Researcher: What surface does this 80-residue minibinder cover? The target is an archaeal bifunctional (p)ppGpp synthetase/guanosine-3',5'-bis(diphosphate) 3'-pyrophosphohydrolase, possibly just one domain of it.

The target sequence is MKVELAQKYATKYHQGQFRKNGVTPYIVHPHAVVKYLEKFGIKDEVTLSIAWLHDIVEDTPLTYSDVKVIFGKEIAEGVNYLTRNVCAENYKNRLSVAPENIKLVKLCDTLHNITTLNQLSKRGIERKVGDCLNFYIPMAQEISPELAQEMNYWISNYCGF

The starting binder is LQTLDELTDKAIRAMYDVGDPSLAFDYFFELLQLLRKVEGMSPREVNREFARFFREYERAARAYYRRERRRGGPPPRLLQ

In silico complex, binder last:
Amino acid sequence: MKVELAQKYATKYHQGQFRKNGVTPYIVHPHAVVKYLEKFGIKDEVTLSIAWLHDIVEDTPLTYSDVKVIFGKEIAEGVNYLTRNVCAENYKNRLSVAPENIKLVKLCDTLHNITTLNQLSKRGIERKVGDCLNFYIPMAQEISPELAQEMNYWISNYCGF
Amino acid sequence: LQTLDELTDKAIRAMYDVGDPSLAFDYFFELLQLLRKVEGMSPREVNREFARFFREYERAARAYYRRERRRGGPPPRLLQ
Repeated sequence: MKVELAQKYATKYHQGQFRKNGVTPYIVHPHAVVKYLEKFGIKDEVTLSIAWLHDIVEDTPLTYSDVKVIFGKEIAEGVNYLTRNVCAENYKNRLSVAPENIKLVKLCDTLHNITTLNQLSKRGIERKVGDCLNFYIPMAQEISPELAQEMNYWISNYCGF
Repeated sequence: LQTLDELTDKAIRAMYDVGDPSLAFDYFFELLQLLRKVEGMSPREVNREFARFFREYERAARAYYRRERRRGGPPPRLLQ
């Protein structure tokens, strides 16, 4: 029920946004993150709602306060952990101390981005691969070795999906 | 077995006929999982086979969103 509401809000507010290939609607990304979470056994409504909404503050007019009023404090705080409102170093430091469910959302977010690296510039690919090898795969190994294995599977062989 | 072709057809109909990109994604996510289960396929081979099926979807999606823009939709914002 809360997950369905989160999906409806994400679908509404990401309307008109696309992945870097110009043809995949942006809503496919939070949907993919949810599907990867489910694949790895994460099915609680709070975590899946955060996954649906994880870019809504960063990429739409909705604010942290809006998310808090509509979905409650726990979901809003999770979305805030995932909002890149600070420099990359401080963002990673914040993720390092985030609750495990938030780390899992970010890792599945990263996994989907790994599978679509072909949509980025050469420099964008190098930056994402570097972050993945140095920060995200080590994090995944600590909390979900299966997820780390999936990230390693795609890191050199991304499919564009 | 026509499961892969069936999933591709369903994804194209979901996008083209229904205009539901989330449903289309579900079909292609399932297709990718099935390809991952094929014995003897390397990640590169999985990628090549998936891209073959996904290209049909991309063509349909471009046509669909070109029509939506003519109906006064805002210009696309491209995001990672």

Modeller: It covers the target's loop around Phe18, the helix bearing His31 and Lys35, and the C-terminal stretch from Glu150 to Phe161, mainly using its second and third helices and its tail. All structures and binding effects here are computed, not measured. Each mutant is compared with the baseline, the best design so far.

Researcher: If we make F25H, D26Q, R36H and P43I in the binder, do we lose affinity?

Modeller: Yes, predicted affinity falls sharply, and no reliable binding arrangement emerges. In the baseline, Phe25 rests against the target's Val28, His31, Ala32, Lys35 and Phe161, and Pro43 against its Tyr153 and Asn157. Binder Asp26 and Arg36 form salt bridges to target Lys35 and Glu150. Losing those charges and a hydrophobic anchor is a plausible cause, but no single swap can be blamed.

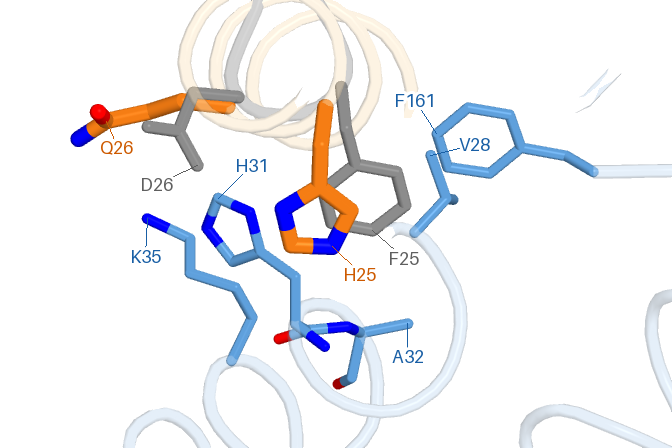
F25H and D26Q laid onto the baseline pose near target His31, Lys35 and Phe161, with old side chains gray, new ones orange and target residues blue. These views use one predicted model apiece and draw its polar contacts as dashes; the text follows the consensus of the predictions, so the two can differ.

Researcher: Does the D26E, R36L, N47V mutant improve binding?

Modeller: No, it is a large predicted regression, with uncertain placement. Leucine cannot replace Arg36's salt bridge to target Glu150, and glutamate keeps Asp26's charge but changes its reach. Binder Asn47 only grazes the target beforehand. The effects cannot be separated.

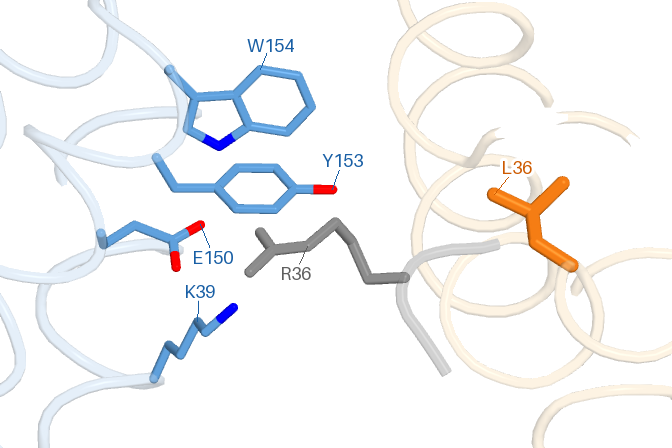
R36L laid onto the baseline pose near target Glu150, Tyr153 and Trp154.

Researcher: What do F29M, L32I, R44Q and E58D do to binding?

Modeller: Predicted binding weakens, and the docking becomes uncertain. Baseline Phe29 lies against the target's Lys35 and Tyr36, Leu32 against its Trp154, and Glu58 against its Val23; Arg44 is peripheral. These fairly conservative swaps may together spoil the fit.

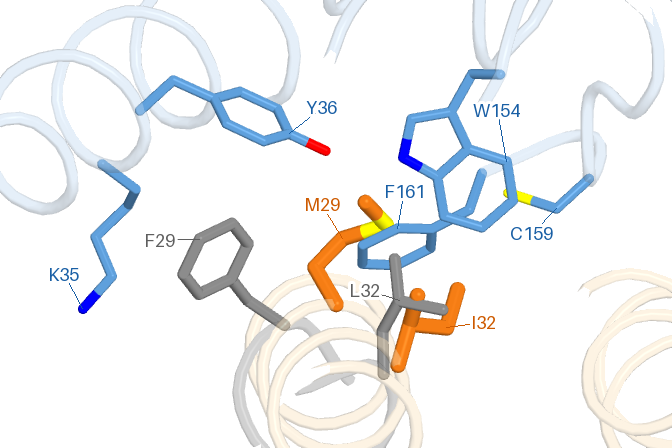
F29M and L32I laid onto the baseline pose near target Lys35, Tyr36 and Trp154.

Researcher: Do S22D, R44E, N47E and L79R cost us affinity?

Modeller: Yes, heavily in the prediction, which leaves the complex unresolved. The first three put acids at lightly contacting positions, where charges could be partly shielded from water without finding a partner. The fourth replaces Leu79, which sits against target Gln17, Tyr26 and Asp59. Which matters most is unclear.

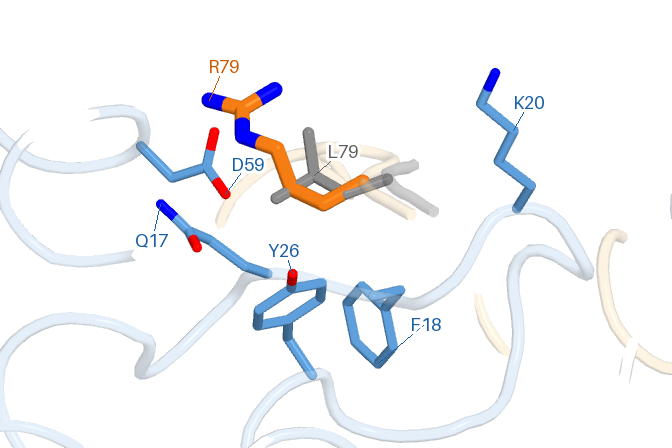
L79R with target Gln17, Phe18, Lys20, Tyr26 and Asp59.

Researcher: Is D26E, F29E, R44E, L78R an improvement?

Modeller: No, it is predicted to bind far worse, with no dependable placement. Binder Leu78 originally touches target Gly22, and F29E puts an acid where a ring meets target Tyr36. Losing that ring could be costly, though the other swaps may contribute.

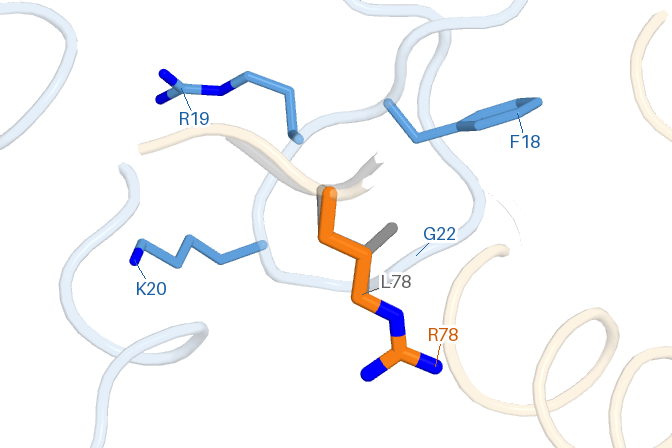
L78R with target Phe18, Arg19, Lys20 and Gly22.

Researcher: What consequence does R44A have?

Modeller: Predicted binding becomes stronger. Arginine and alanine both just brush target Asn157, so contacts do not explain it. Alanine may favor the binder's third helix. This mutant becomes the baseline.

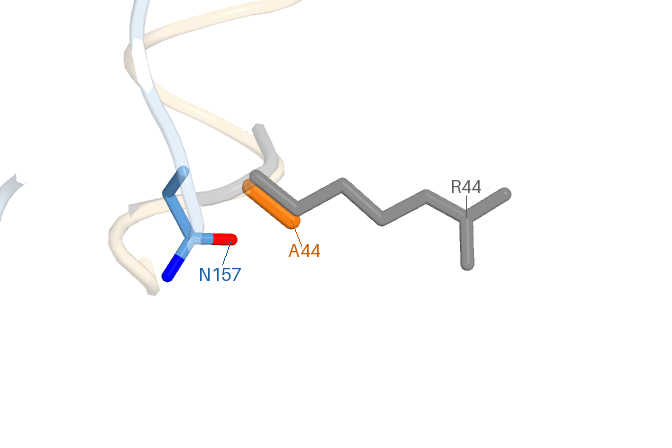
R44A beside target Asn157.

Researcher: If we add S22L, E39P and A51R, does affinity drop?

Modeller: No, predicted affinity rises, and all three are carried forward. Binder Ser22 hydrogen-bonds to target His31 in the baseline; leucine instead nestles against the target's Ile27, Val28 and His31, and binder Pro21 gains contact with that valine. Covering this hydrophobic patch probably helps, though it is not tested alone. Binder position 39 stays clear of the target, and Arg51 only skims target Asn118 and Tyr158.

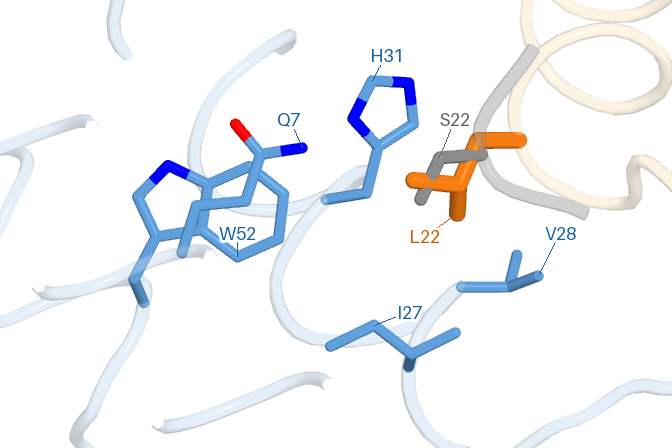
S22L with target Ile27, Val28 and His31.

Researcher: Does the P21Y, E58Q, L78I mutant bind better?

Modeller: No, it is a predicted regression. Tyr21 keeps the proline's contacts with target Pro25 and Val28 and adds Ile27. Gln58 stays marginal, while Ile78 settles against target Lys20 and Gly22. The added contact does not explain a loss; perhaps proline suits the start of the binder's second helix better.

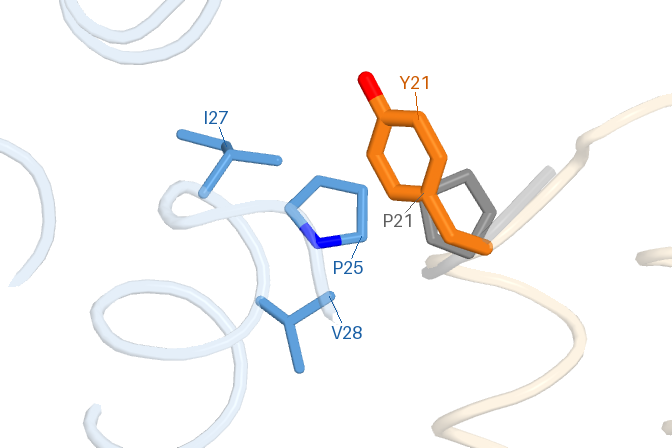
P21Y with target Pro25, Ile27 and Val28.

Researcher: How do Y16S and L79R affect binding?

Modeller: It strengthens in the prediction, and both join the baseline. Binder position 16 has no lasting target contact either way. Arg79 keeps leucine's contacts with target Gln17 and Tyr26 and the backbone hydrogen bond to Phe18, but loses those with Asp59 and Lys20. The gain has no evident interface explanation, although L79R is clearly tolerated here.

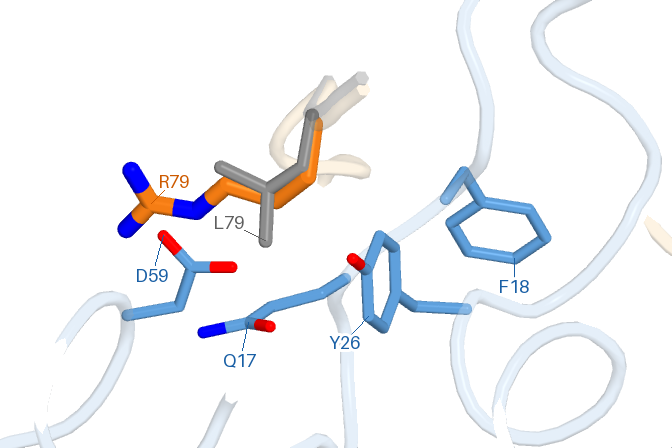
L79R with target Gln17, Phe18, Tyr26 and Asp59.

Researcher: Do we lose affinity with R79V?

Modeller: Yes, predicted affinity falls. Valine retains the arginine's contacts and also touches target Asp59. A positive charge near that acid might help, but no salt bridge appears to support the idea. Arg79 stays.

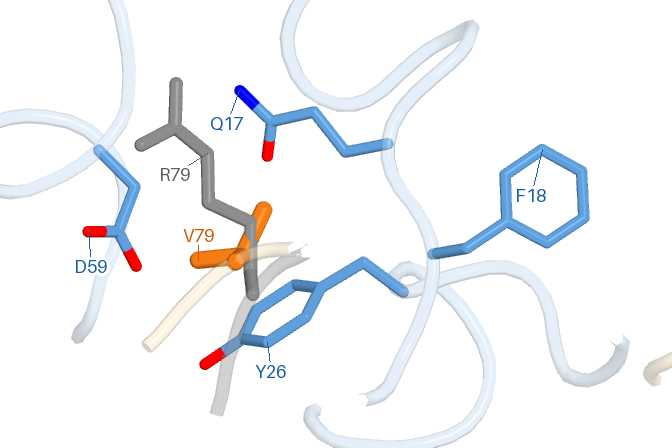
R79V with target Gln17, Phe18, Tyr26 and Asp59.

Researcher: Does L32Q represent an improvement?

Modeller: No, modelled binding is worse. Glutamine still lies against target Trp154 and adds a hydrogen bond to target Tyr36. Binder Phe50 gains contact with the tryptophan while Arg36 loses it. The new bond may not repay partly burying a polar amide.

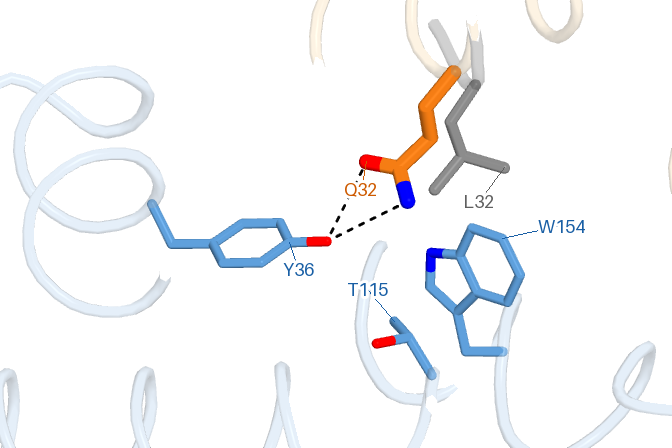
L32Q with target Tyr36, Thr115 and Trp154.

Researcher: What happens to binding with A61M?

Modeller: It is predicted to weaken. In the binder's third helix, Ala61 hardly reaches target Val23, whereas methionine presses against it. Binder Arg36 also loses contact with the distant target Trp154, so the extra bulk may shift the binder.

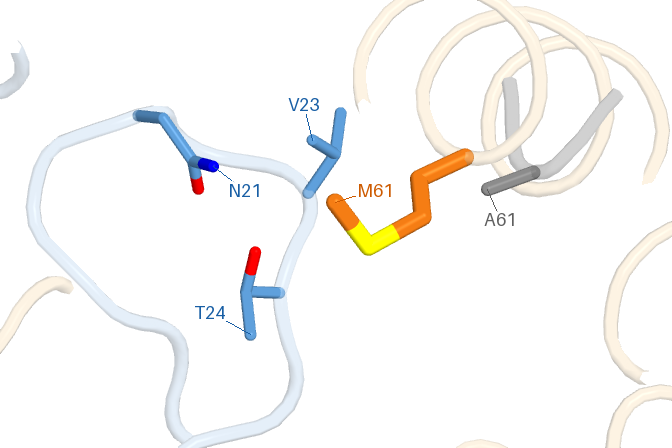
A61M with target Asn21, Val23 and Thr24.

Researcher: If we make L22W, is affinity lost?

Modeller: Yes, predicted affinity drops steeply, and the binder finds no convincing position. Leucine fits against target Ile27, Val28 and His31, where tryptophan is probably too bulky.

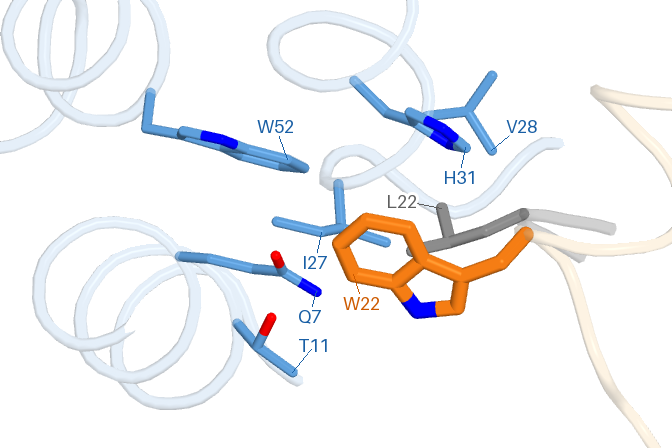
L22W with target Ile27, Val28, His31 and Trp52.

Researcher: Is P21E, R36L, N47T, R77M a better binder?

Modeller: No, it is far worse in the prediction, and its placement is unreliable. Arg36's salt bridge is again impossible, and an acid replaces Pro21 beside the target's nonpolar Pro25 and Val28. Baseline Asn47 touches target Asn157, and Arg77 bonds to target Gly16 and Phe18 through its backbone, which methionine could in principle also do. The blame cannot be apportioned.

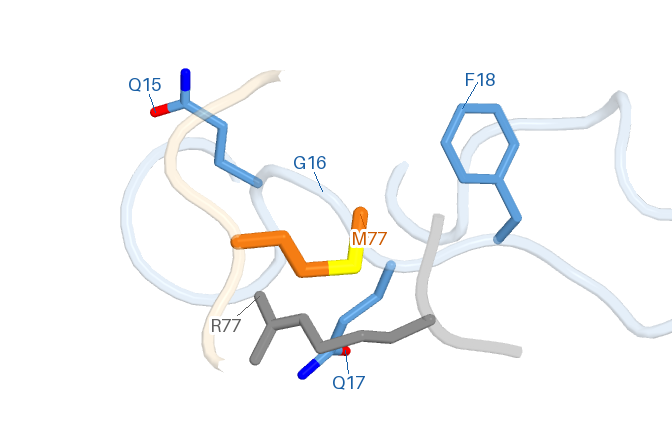
R77M laid onto the baseline pose near target Gly16, Gln17 and Phe18.

Researcher: What consequence do M15I, L32Q, F53R and R79V have together?

Modeller: Predicted binding becomes stronger, making this the baseline, even though L32Q and R79V each hurt alone. Gln32 still meets target Trp154, now without the hydrogen bond to Tyr36, and Val79 again adds contact with target Asp59. Binder positions 15 and 53 make no steady target contact before or after. They might alter how the binder's helices sit together, but the interface does not explain the reversal.

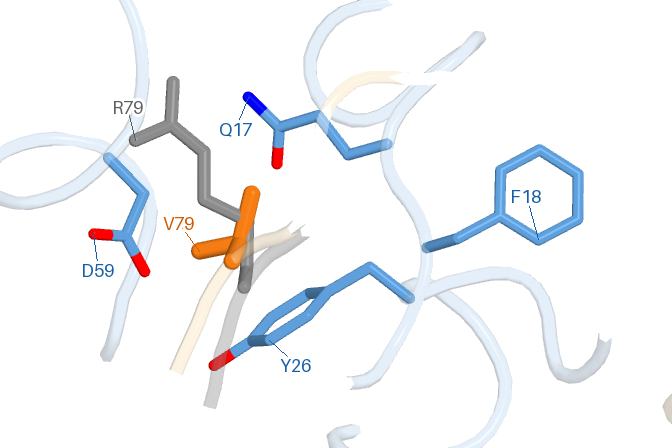
R79V with target Gln17, Phe18, Tyr26 and Asp59.

Researcher: Does V79D cost affinity?

Modeller: No, predicted affinity is about the same. Aspartate gives up valine's contacts with target Gln17, Tyr26 and Asp59 and the backbone bond to Phe18, merely grazing Lys20. That suggests these tail contacts contribute little in this baseline. Val79 stays.

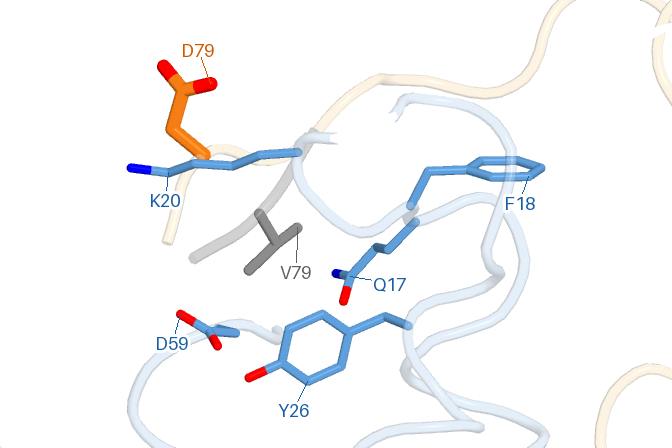
V79D with target Gln17, Phe18, Lys20, Tyr26 and Asp59.

Researcher: Does A61V improve binding?

Modeller: No, it is a large predicted regression. Valine makes fuller contact with target Val23 than alanine does, while binder Arg51 loses contact with target Gly160. As with methionine, a larger side chain may displace the binder, and valine's branching also suits a helix poorly.

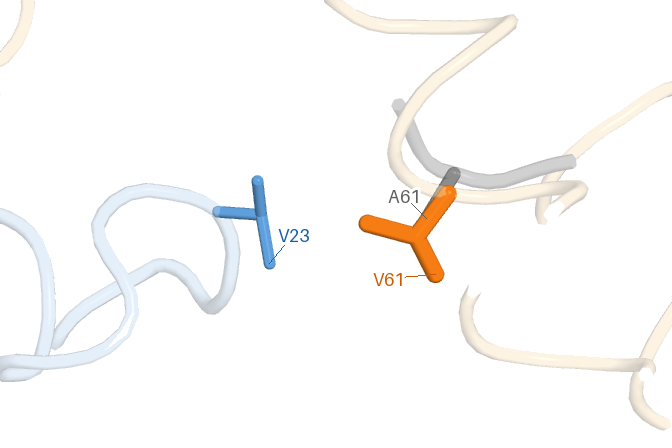
A61V beside target Val23.

Researcher: Which design is best overall?

Modeller: The one carrying M15I, Y16S, S22L, L32Q, E39P, R44A, A51R, F53R and L79V. It is predicted to bind far better than the start, with a confidently modelled interface.

Its sequence is LQTLDELTDKAIRAISDVGDPLLAFDYFFELQQLLRKVPGMSPAEVNREFRRRFREYERAARAYYRRERRRGGPPPRLVQ

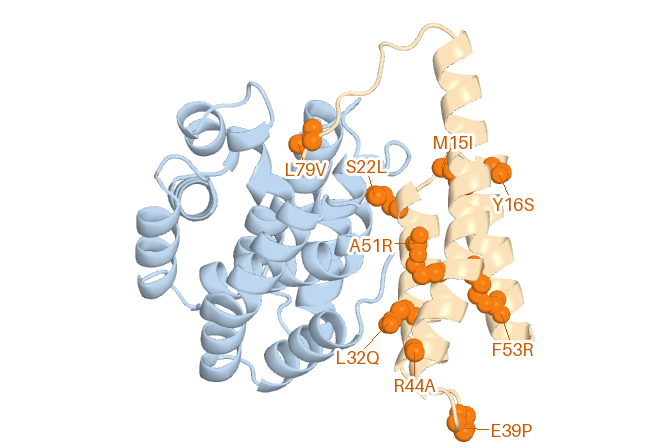
The whole final complex, with the target pale blue, the binder pale orange and side chains that differ from the start as orange spheres.

Researcher: So what does this target want from a binder?

Modeller: The predictions favor a second helix with compact nonpolar residues, Pro21 and Leu22, over the target's Val28 patch, and aromatic Phe25 and Phe29 along its Lys35 helix. Polar partners flank them: binder Asp26 for target His31 and Lys35, Gln33 for target Lys39, and Arg36 for target Glu150. Every mutant replacing Asp26, Phe29 or Arg36 fares worse, though always alongside other swaps.

On the third helix, Phe50 and Phe54 cover target Phe161, Tyr65 meets target Phe18, and alanine is favored at 44 and 61. The tail pairs its backbone with the target's Phe18 loop. Preferences at binder positions 32 and 79 appear to depend on the surrounding sequence.

The predictions argue against tryptophan at binder position 22, larger residues at 61, and, less certainly, new acids within the interface. They also caution against judging a swap by added contact alone, since several mutants gain some and are predicted to bind worse.